Scientist: The target is elongation factor Ts from Geotalea uraniireducens: MSITAAQVNELRKATGAGLMDCKKALTETGGDHEQAVDYLRKKGLAAASKKSGRVATEGLVGSYIHAGGKIGVLVEVNCETDFVAKNENFQAFVKDIAMHIAAASPLYVRREEVDPDVLEREKAIYRAKAKESGKPDNIVEKIIEGQVNKFYADICLLEQPFVKDSDKTVQTYLNETIAAIGENISIRRFAKFTLGEGLAKKESDFAAEVAAAAGV

The starting design is an 87-residue minibinder: MIDEKKFFKDGGIKPSNLTNDELLISIVIFSRENGLYKSPKGVKEVIDKFAEEEGITFEEFLEKARKDEEFFFKFLAYIGLLYILHQ

Structure prediction before any mutation:
Amino acid sequence: MSITAAQVNELRKATGAGLMDCKKALTETGGDHEQAVDYLRKKGLAAASKKSGRVATEGLVGSYIHAGGKIGVLVEVNCETDFVAKNENFQAFVKDIAMHIAAASPLYVRREEVDPDVLEREKAIYRAKAKESGKPDNIVEKIIEGQVNKFYADICLLEQPFVKDSDKTVQTYLNETIAAIGENISIRRFAKFTLGEGLAKKESDFAAEVAAAAGV
Amino acid sequence: MIDEKKFFKDGGIKPSNLTNDELLISIVIFSRENGLYKSPKGVKEVIDKFAEEEGITFEEFLEKARKDEEFFFKFLAYIGLLYILHQ
Repeated sequence: MSITAAQVNELRKATGAGLMDCKKALTETGGDHEQAVDYLRKKGLAAASKKSGRVATEGLVGSYIHAGGKIGVLVEVNCETDFVAKNENFQAFVKDIAMHIAAASPLYVRREEVDPDVLEREKAIYRAKAKESGKPDNIVEKIIEGQVNKFYADICLLEQPFVKDSDKTVQTYLNETIAAIGENISIRRFAKFTLGEGLAKKESDFAAEVAAAAGV
Repeated sequence: MIDEKKFFKDGGIKPSNLTNDELLISIVIFSRENGLYKSPKGVKEVIDKFAEEEGITFEEFLEKARKDEEFFFKFLAYIGLLYILHQ
């Protein structure tokens, strides 16, 4: 007893996984919806890993212009076949990634692409701040390591919490999409333009305005 | 006073003209540009806290904020005040 059609359908709607995979996930997790979601995410990671070496030279250049026309994004996402490139789920994934980039402002797709000079500058800042604490050097190095991991999570697209579902990373969303579509998919590159970026403009001070309104 | 026109300064874009996704994107962008919460997760947590205090879900928050400007500006005041209190 235990696994109902309603439970399977709800998990399918939540995850996009096939009906048999959803039924297996619920069976393996005793009918617990949240545990079944986690089961499917782990399985999607394994499936994505098996496909990661396949040549993927088709795909889509997706775009997003945010309302008001002040932010624009282009992103190249590859897949294996032109049929998948025209698939609605693939196109929705590409659009979601473009919107995410507009919102979360990553600098790199993956941590392996981070400029070593940029990383060393950030580490120097973290080390200087951590030394003010007076802690032993081995504790300081652990603090720096944690801050470096947070830095990667802030600037690397694949490691960012996904804007539309922040309980998972963009990498997890990509893995789920690969598993659902059955082809290797990769996010290759992106560009984001923000109107006026790099030009000298007067500052906006929203926090000071809120403080003034609040009487602080 | 909080000047509502600052959120709309780039051509008078109103929440009612946005989809739920576009409104969420706009809030995350606003938070980053004003030096508040940088992460979509941090913004989501603040929205969830505000929505809970209002007795509604996250999805109901987005729907209401699109349709009710006074409610949306109440949220902008909330996220700004919460940021200041953490200074």

How does it sit?

Colleague: All structures and outcomes here are computed predictions about the interface, not measurements. The binder's second helix lays Leu24, Ile25, Val28 and Ile29 across a largely nonpolar target patch of His66, Ile71, Met99, Ala102, Ala103 and Val163. Binder Ser26 hydrogen-bonds to target His66, and binder Asp21 forms a salt bridge with target Lys164. A loop and the third helix add flanking contacts.

Scientist: Binder Pro40 rests on target Ala104 and Val163, Lys38 grazes target Asp154, and Lys6 has no steady partner. Does K6Y+K38Y+P40T weaken binding?

Colleague: Yes, it is predicted to. Thr40 keeps target Val163 and hydrogen-bonds to the Pro161 backbone, but leaves Ala104, and neither tyrosine engages. Lost packing may outweigh the new bond.

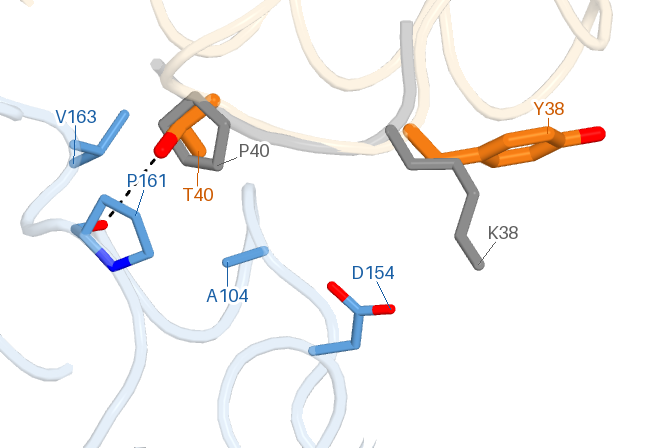
P40T and K38Y near target Ala104, Asp154, Pro161 and Val163, with old side chains gray, new ones orange and target residues blue. Here and below, any dashes link polar atoms that lie close in one sampled model; some don't hold up in repeat predictions, and the text doesn't count them.

Scientist: Binder Ile13 touches target Ala67 and Gly68, Arg32 meets target Ala104, and Gly80 has no partner. What does I13L+R32D+G80V do?

Colleague: It greatly impairs predicted binding. The binder shifts, Leu13 keeps only target Ala67, and Asp32 leaves Ala104, though Val80 reaches target Ala207 and Val210. The charge reversal may contribute.

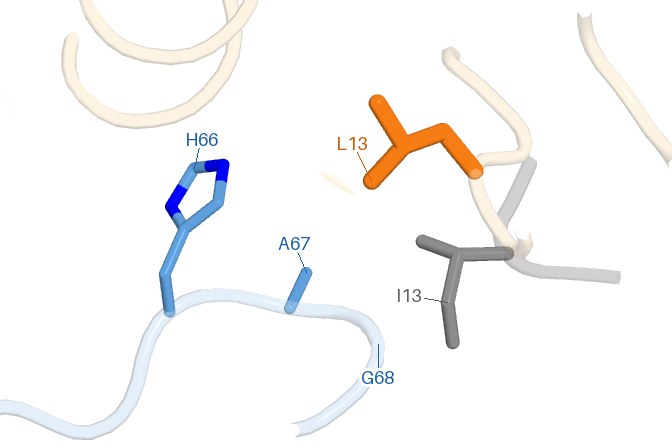
I13L beside target His66, Ala67 and Gly68.

Scientist: Is E22T+R32H+Y83D better or worse? Besides Arg32, it replaces binder Glu22, which skims target Tyr64, His66 and Met99, and the unengaged Tyr83.

Colleague: Worse, most likely. In a shifted pose, Thr22 meets target Tyr64, while His32 and Asp83 hold nothing. Losing the arginine's packing is again a suspect.

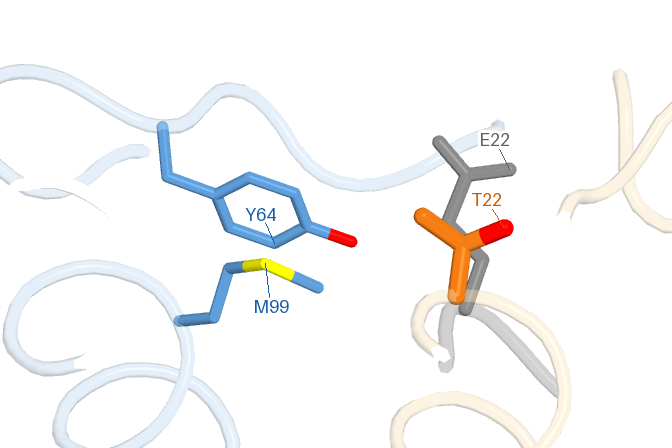
E22T beside target Tyr64 and Met99.

Scientist: Binder Ile25 sits against target His66, Met99, Ala103 and Val163. Does I25V make a weaker binder?

Colleague: No, a stronger one in the prediction, and it becomes the template for further swaps. Valine, one carbon smaller, keeps all but Val163 and may fit this central spot more easily.

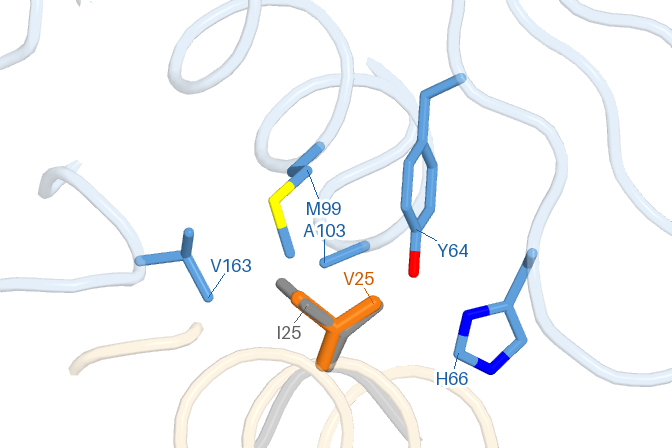
I25V among target His66, Met99, Ala103 and Val163.

Scientist: Binder Glu33, on the second helix, grazes target Ile71. Explain what E33L does.

Colleague: It impairs modelled binding. Leu33 reaches target Ala214, the pose moves, and binder Ile29 loses target Ala102 and Ala103. The new contact seems to cost central packing.

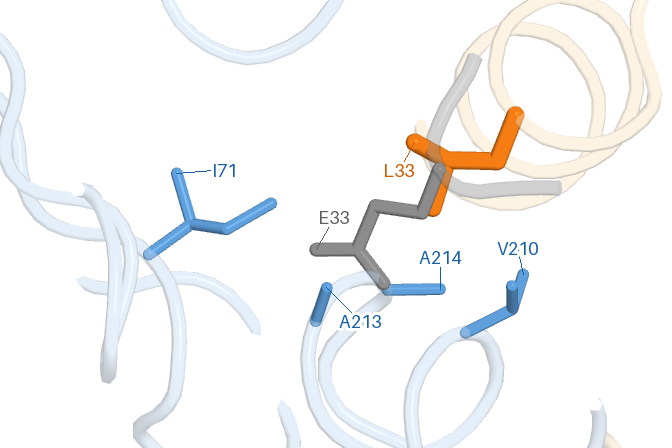
E33L near target Ile71, Val210, Ala213 and Ala214.

Scientist: Binder Phe30 leans on target Phe206, which binder Leu36 brushes, and Lys44 grazes target Ser166. Is the F30K+L36W+K44L mutant better or worse?

Colleague: Far worse, by prediction. Leu44 settles on target Val163 and Ser166, but Lys30 and Trp36 are disengaged and the binder shifts. Trading an aromatic contact for a charge plausibly hurts.

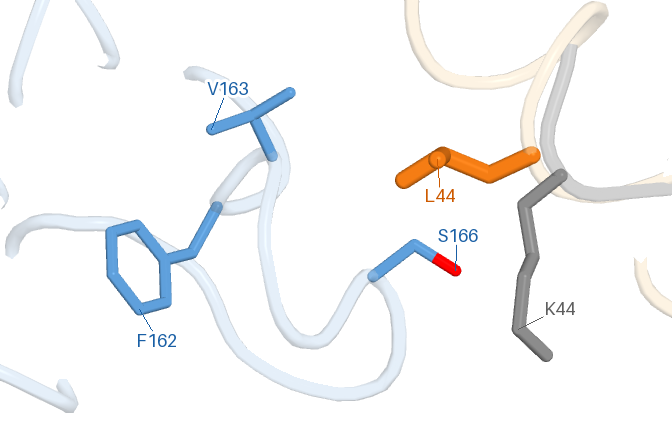
K44L near target Phe162, Val163 and Ser166.

Scientist: Does R32L alone, replacing the binder arginine on target Ala104, weaken binding?

Colleague: Yes, computed binding is weaker. Leu32 only skims target Ala103, and the shifted binder brings its Asp21 near target Asp96, a like charge. Arginine's reach and positive charge may help set the pose, consistent with the aspartate and histidine mutants.

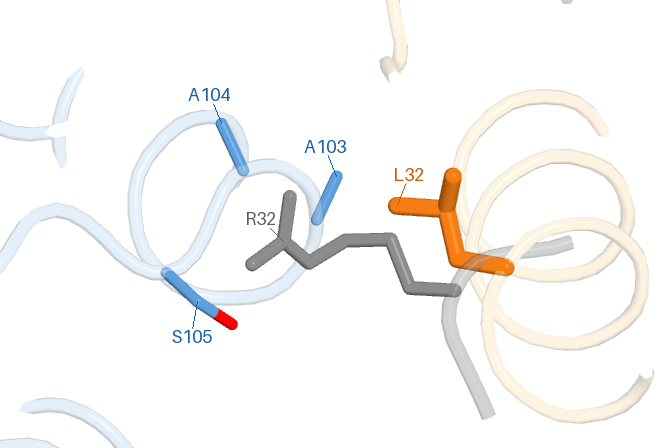
R32L beside target Ala103, Ala104 and Ser105.

Scientist: Binder Val25 sits in the central patch, Phe30 on target Phe206, and Lys41 on target Pro161 and Ser166. What does V25I+F30L+K41Y do?

Colleague: It sharply impairs predicted binding. Ile25 keeps valine's partners and Tyr41 meets target Gln160 and Pro161, but Leu30 loses Phe206 and the pose moves. Undoing the valine and removing the phenylalanine ring may both cost something.

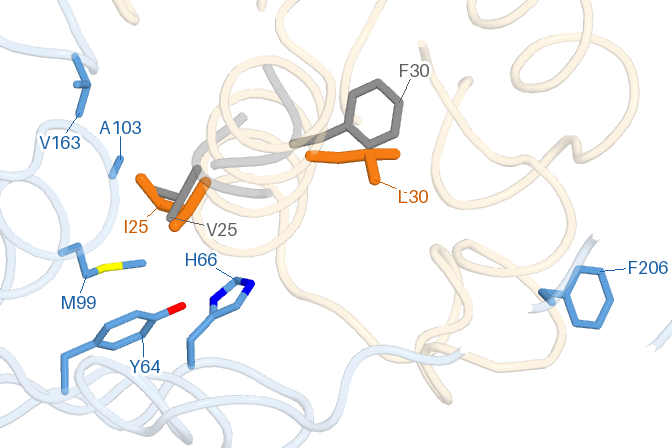
V25I and F30L with target His66, Met99, Ala103 and Phe206.

Scientist: Binder Leu81, on the fifth helix, just reaches target Val210. Does binding get better or worse with L81K?

Colleague: Probably worse, though the prediction is uncertain. Lys81 meets target Ala214, while binder Lys41 loses target Ser166. The contacts offer no clear reason.

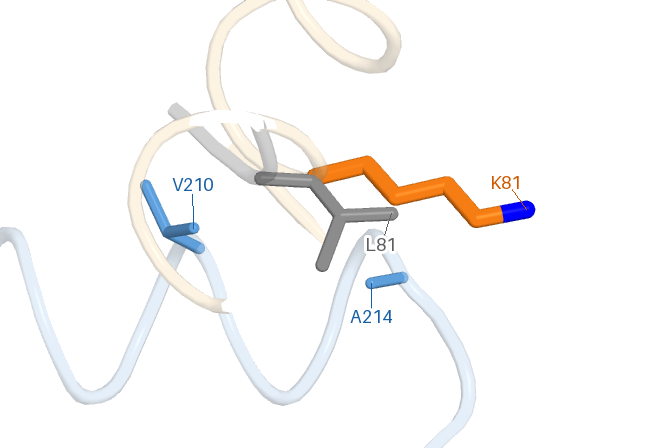
L81K near target Val210 and Ala214.

Scientist: Binder Asp10 grazes target Gly68, Glu33 grazes target Ile71, and Gly42 has no partner. Does D10E+E33Q+G42D make a weaker binder?

Colleague: No, a stronger one is predicted, and this becomes the template. Glu10 brushes target Lys70, Gln33 brushes target Ile71 and Thr194, and Asp42 stays free. A longer acid may suit the lysine, but such light contacts explain little.

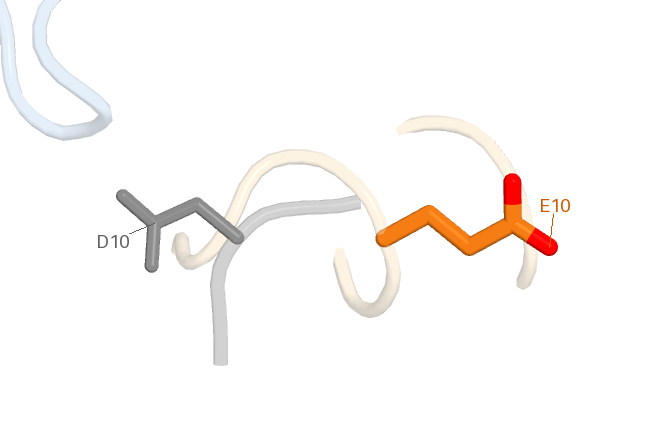
D10E, with the old binder laid onto the new pose and no target residue close enough to draw.

Scientist: Binder Gly11 skims target Gly68 and Lys70, Lys44 skims target Ser166, and Leu82 is unengaged. Explain what G11M+K44R+L82I does.

Colleague: It enhances modelled binding, so all three swaps join the template. Met11 lies against target Lys70, while Arg44 and Ile82 gain no partners. Methionine may suit lysine's hydrocarbon stem, though its effect isn't isolated.

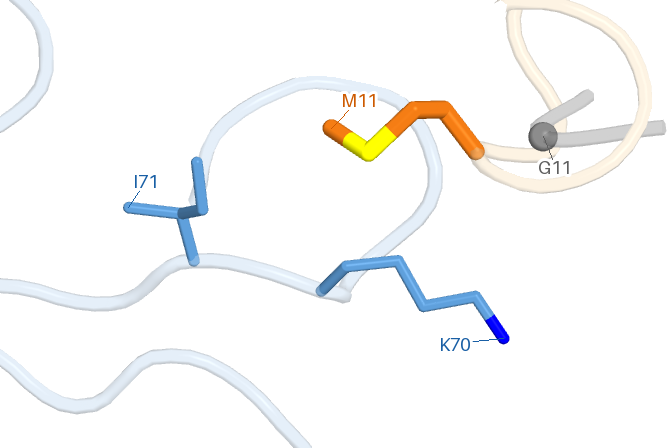
G11M beside target Lys70 and Ile71.

Scientist: Binder Glu10 and Met11 adjoin target Lys70, and Gly12 grazes target Gly68. Is E10D+M11G+G12S better or worse?

Colleague: Worse, most likely. Asp10 still brushes Lys70, Ser12 skims target His66 and Ala67, and Gly11 makes a backbone hydrogen bond with Gly68. That apparently cannot replace the packing of Met11, or of binder Ile13, which leaves Ala67.

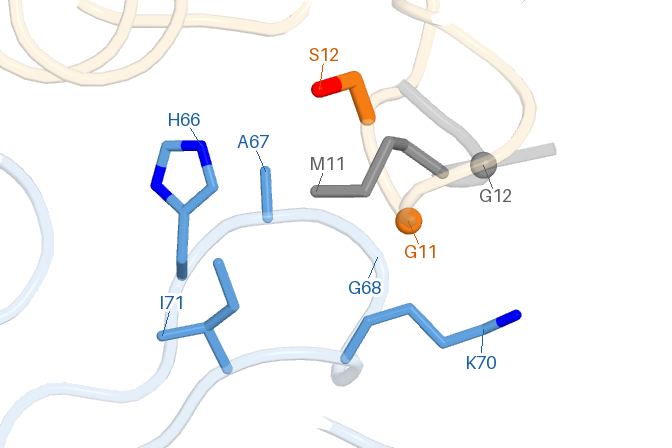
M11G and G12S near target His66, Ala67, Gly68 and Lys70.

Scientist: Binder Gln33 lightly touches target Ile71 and Thr194. Does Q33W weaken binding?

Colleague: No, predicted binding is about unchanged, and the template stays. Tryptophan presses on both, but binder Ile29 loses target Ala102, perhaps cancelling the gain.

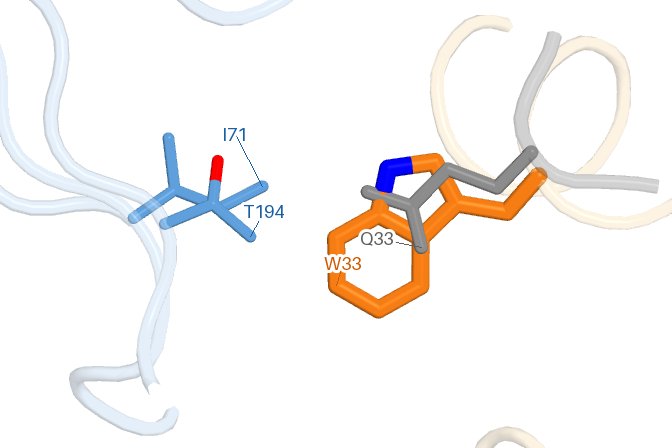
Q33W beside target Ile71 and Thr194.

Scientist: Binder Ser39, in a loop, grazes target Pro161, while binder Phe7 and Tyr37 lack steady partners. What does F7W+Y37F+S39N do?

Colleague: It leaves computed binding much the same and isn't kept. Asn39 rests on Pro161, but both aromatics stay unengaged. This flanking contact seems to add little.

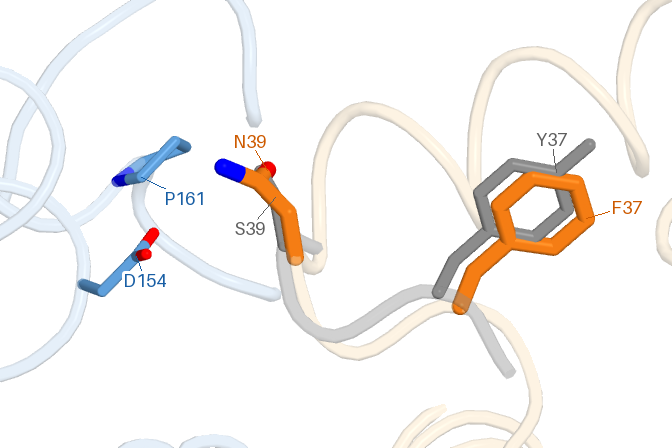
S39N and Y37F near target Asp154 and Pro161.

Scientist: Binder Val25 now touches target His66 and Ala103. Is V25M better or worse?

Colleague: Most likely neither, so valine stays. Methionine keeps Ala103 and trades His66 for target Met99 and Val163, while binder Leu24 loses Val163. A flexible nonpolar chain seems simply to redistribute the packing.

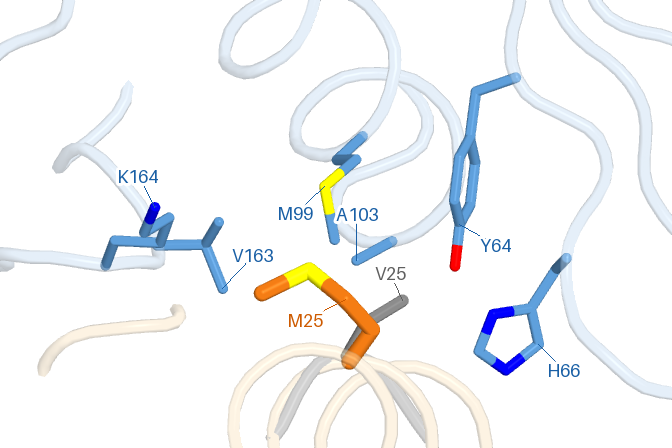
V25M among target His66, Met99, Ala103 and Val163.

Scientist: Binder Glu22 only skims target Tyr64, His66 and Met99. Does E22F make a weaker binder?

Colleague: Yes, far weaker in the prediction. Phe22 lies against Tyr64 and His66, while binder Met11 moves from target Lys70 to Ala67. The ring may disturb its neighbours, but the contacts don't explain so large a drop.

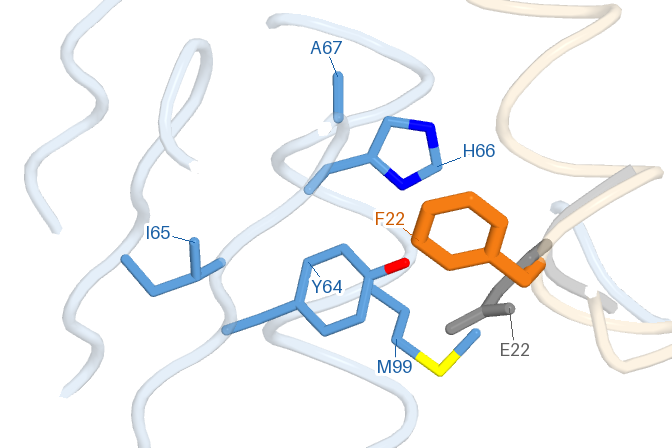
E22F near target Tyr64, His66, Ala67 and Met99.

Scientist: Binder Gly12 brushes target Gly68, Ile13 rests on target Ala67, and Val25 on target His66 and Ala103. Explain what G12L+I13Y+V25N does.

Colleague: It severely impairs predicted binding. Leu12 finds no partner, Tyr13 meets Gly68 and hydrogen-bonds to target Lys70, and binder Met11 loses that lysine. Asn25 hydrogen-bonds to the backbone of target Met99, but burying an amide in a nonpolar patch may cost more than the bond returns.

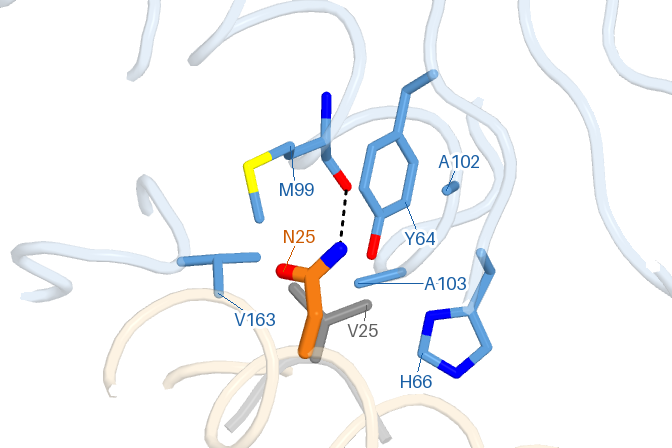
V25N among target His66, Met99, Ala102 and Ala103.

Scientist: Which design comes out best overall?

Colleague: The template carrying D10E+G11M+I25V+E33Q+G42D+K44R+L82I. It is predicted to bind far better than the start, with a confidently modelled interface.

Its sequence is: MIDEKKFFKEMGIKPSNLTNDELLVSIVIFSRQNGLYKSPKDVREVIDKFAEEEGITFEEFLEKARKDEEFFFKFLAYIGLIYILHQ

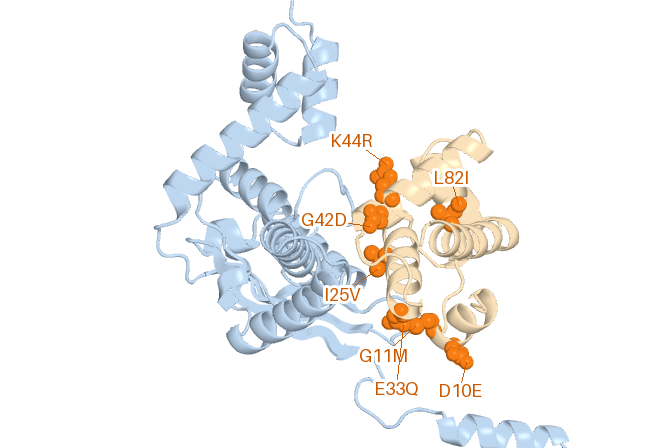
The final complex, with the target pale blue, the binder pale orange and side chains that differ from the start as orange spheres.

Scientist: So what does this target want from a binder?

Colleague: The predictions favor a nonpolar helix face, with binder Leu24, Val25, Val28 and Ile29 covering target His66, Ile71, Ala102, Ala103 and Val163. At binder position 25, valine beats isoleucine and methionine does about as well as valine. Polar links surround this face: binder Ser26 to target His66, binder Asp21 to target Lys164, and salt bridges from binder Arg32 and Lys38 to target Asp154. On the flanks, they favor binder Met11 and Ile13 against target Lys70 and Ala67, binder Pro40 against target Ala104 and Val163, and binder Lys41 against target Pro161 and Ser166.

In the binder, they disfavor replacing Arg32, or placing phenylalanine at 22 or leucine at 33. Losing Phe30 or making position 25 polar also looks costly, though only combined swaps suggest it. New contacts at the edge tend not to pay when the binder shifts and its central packing loosens.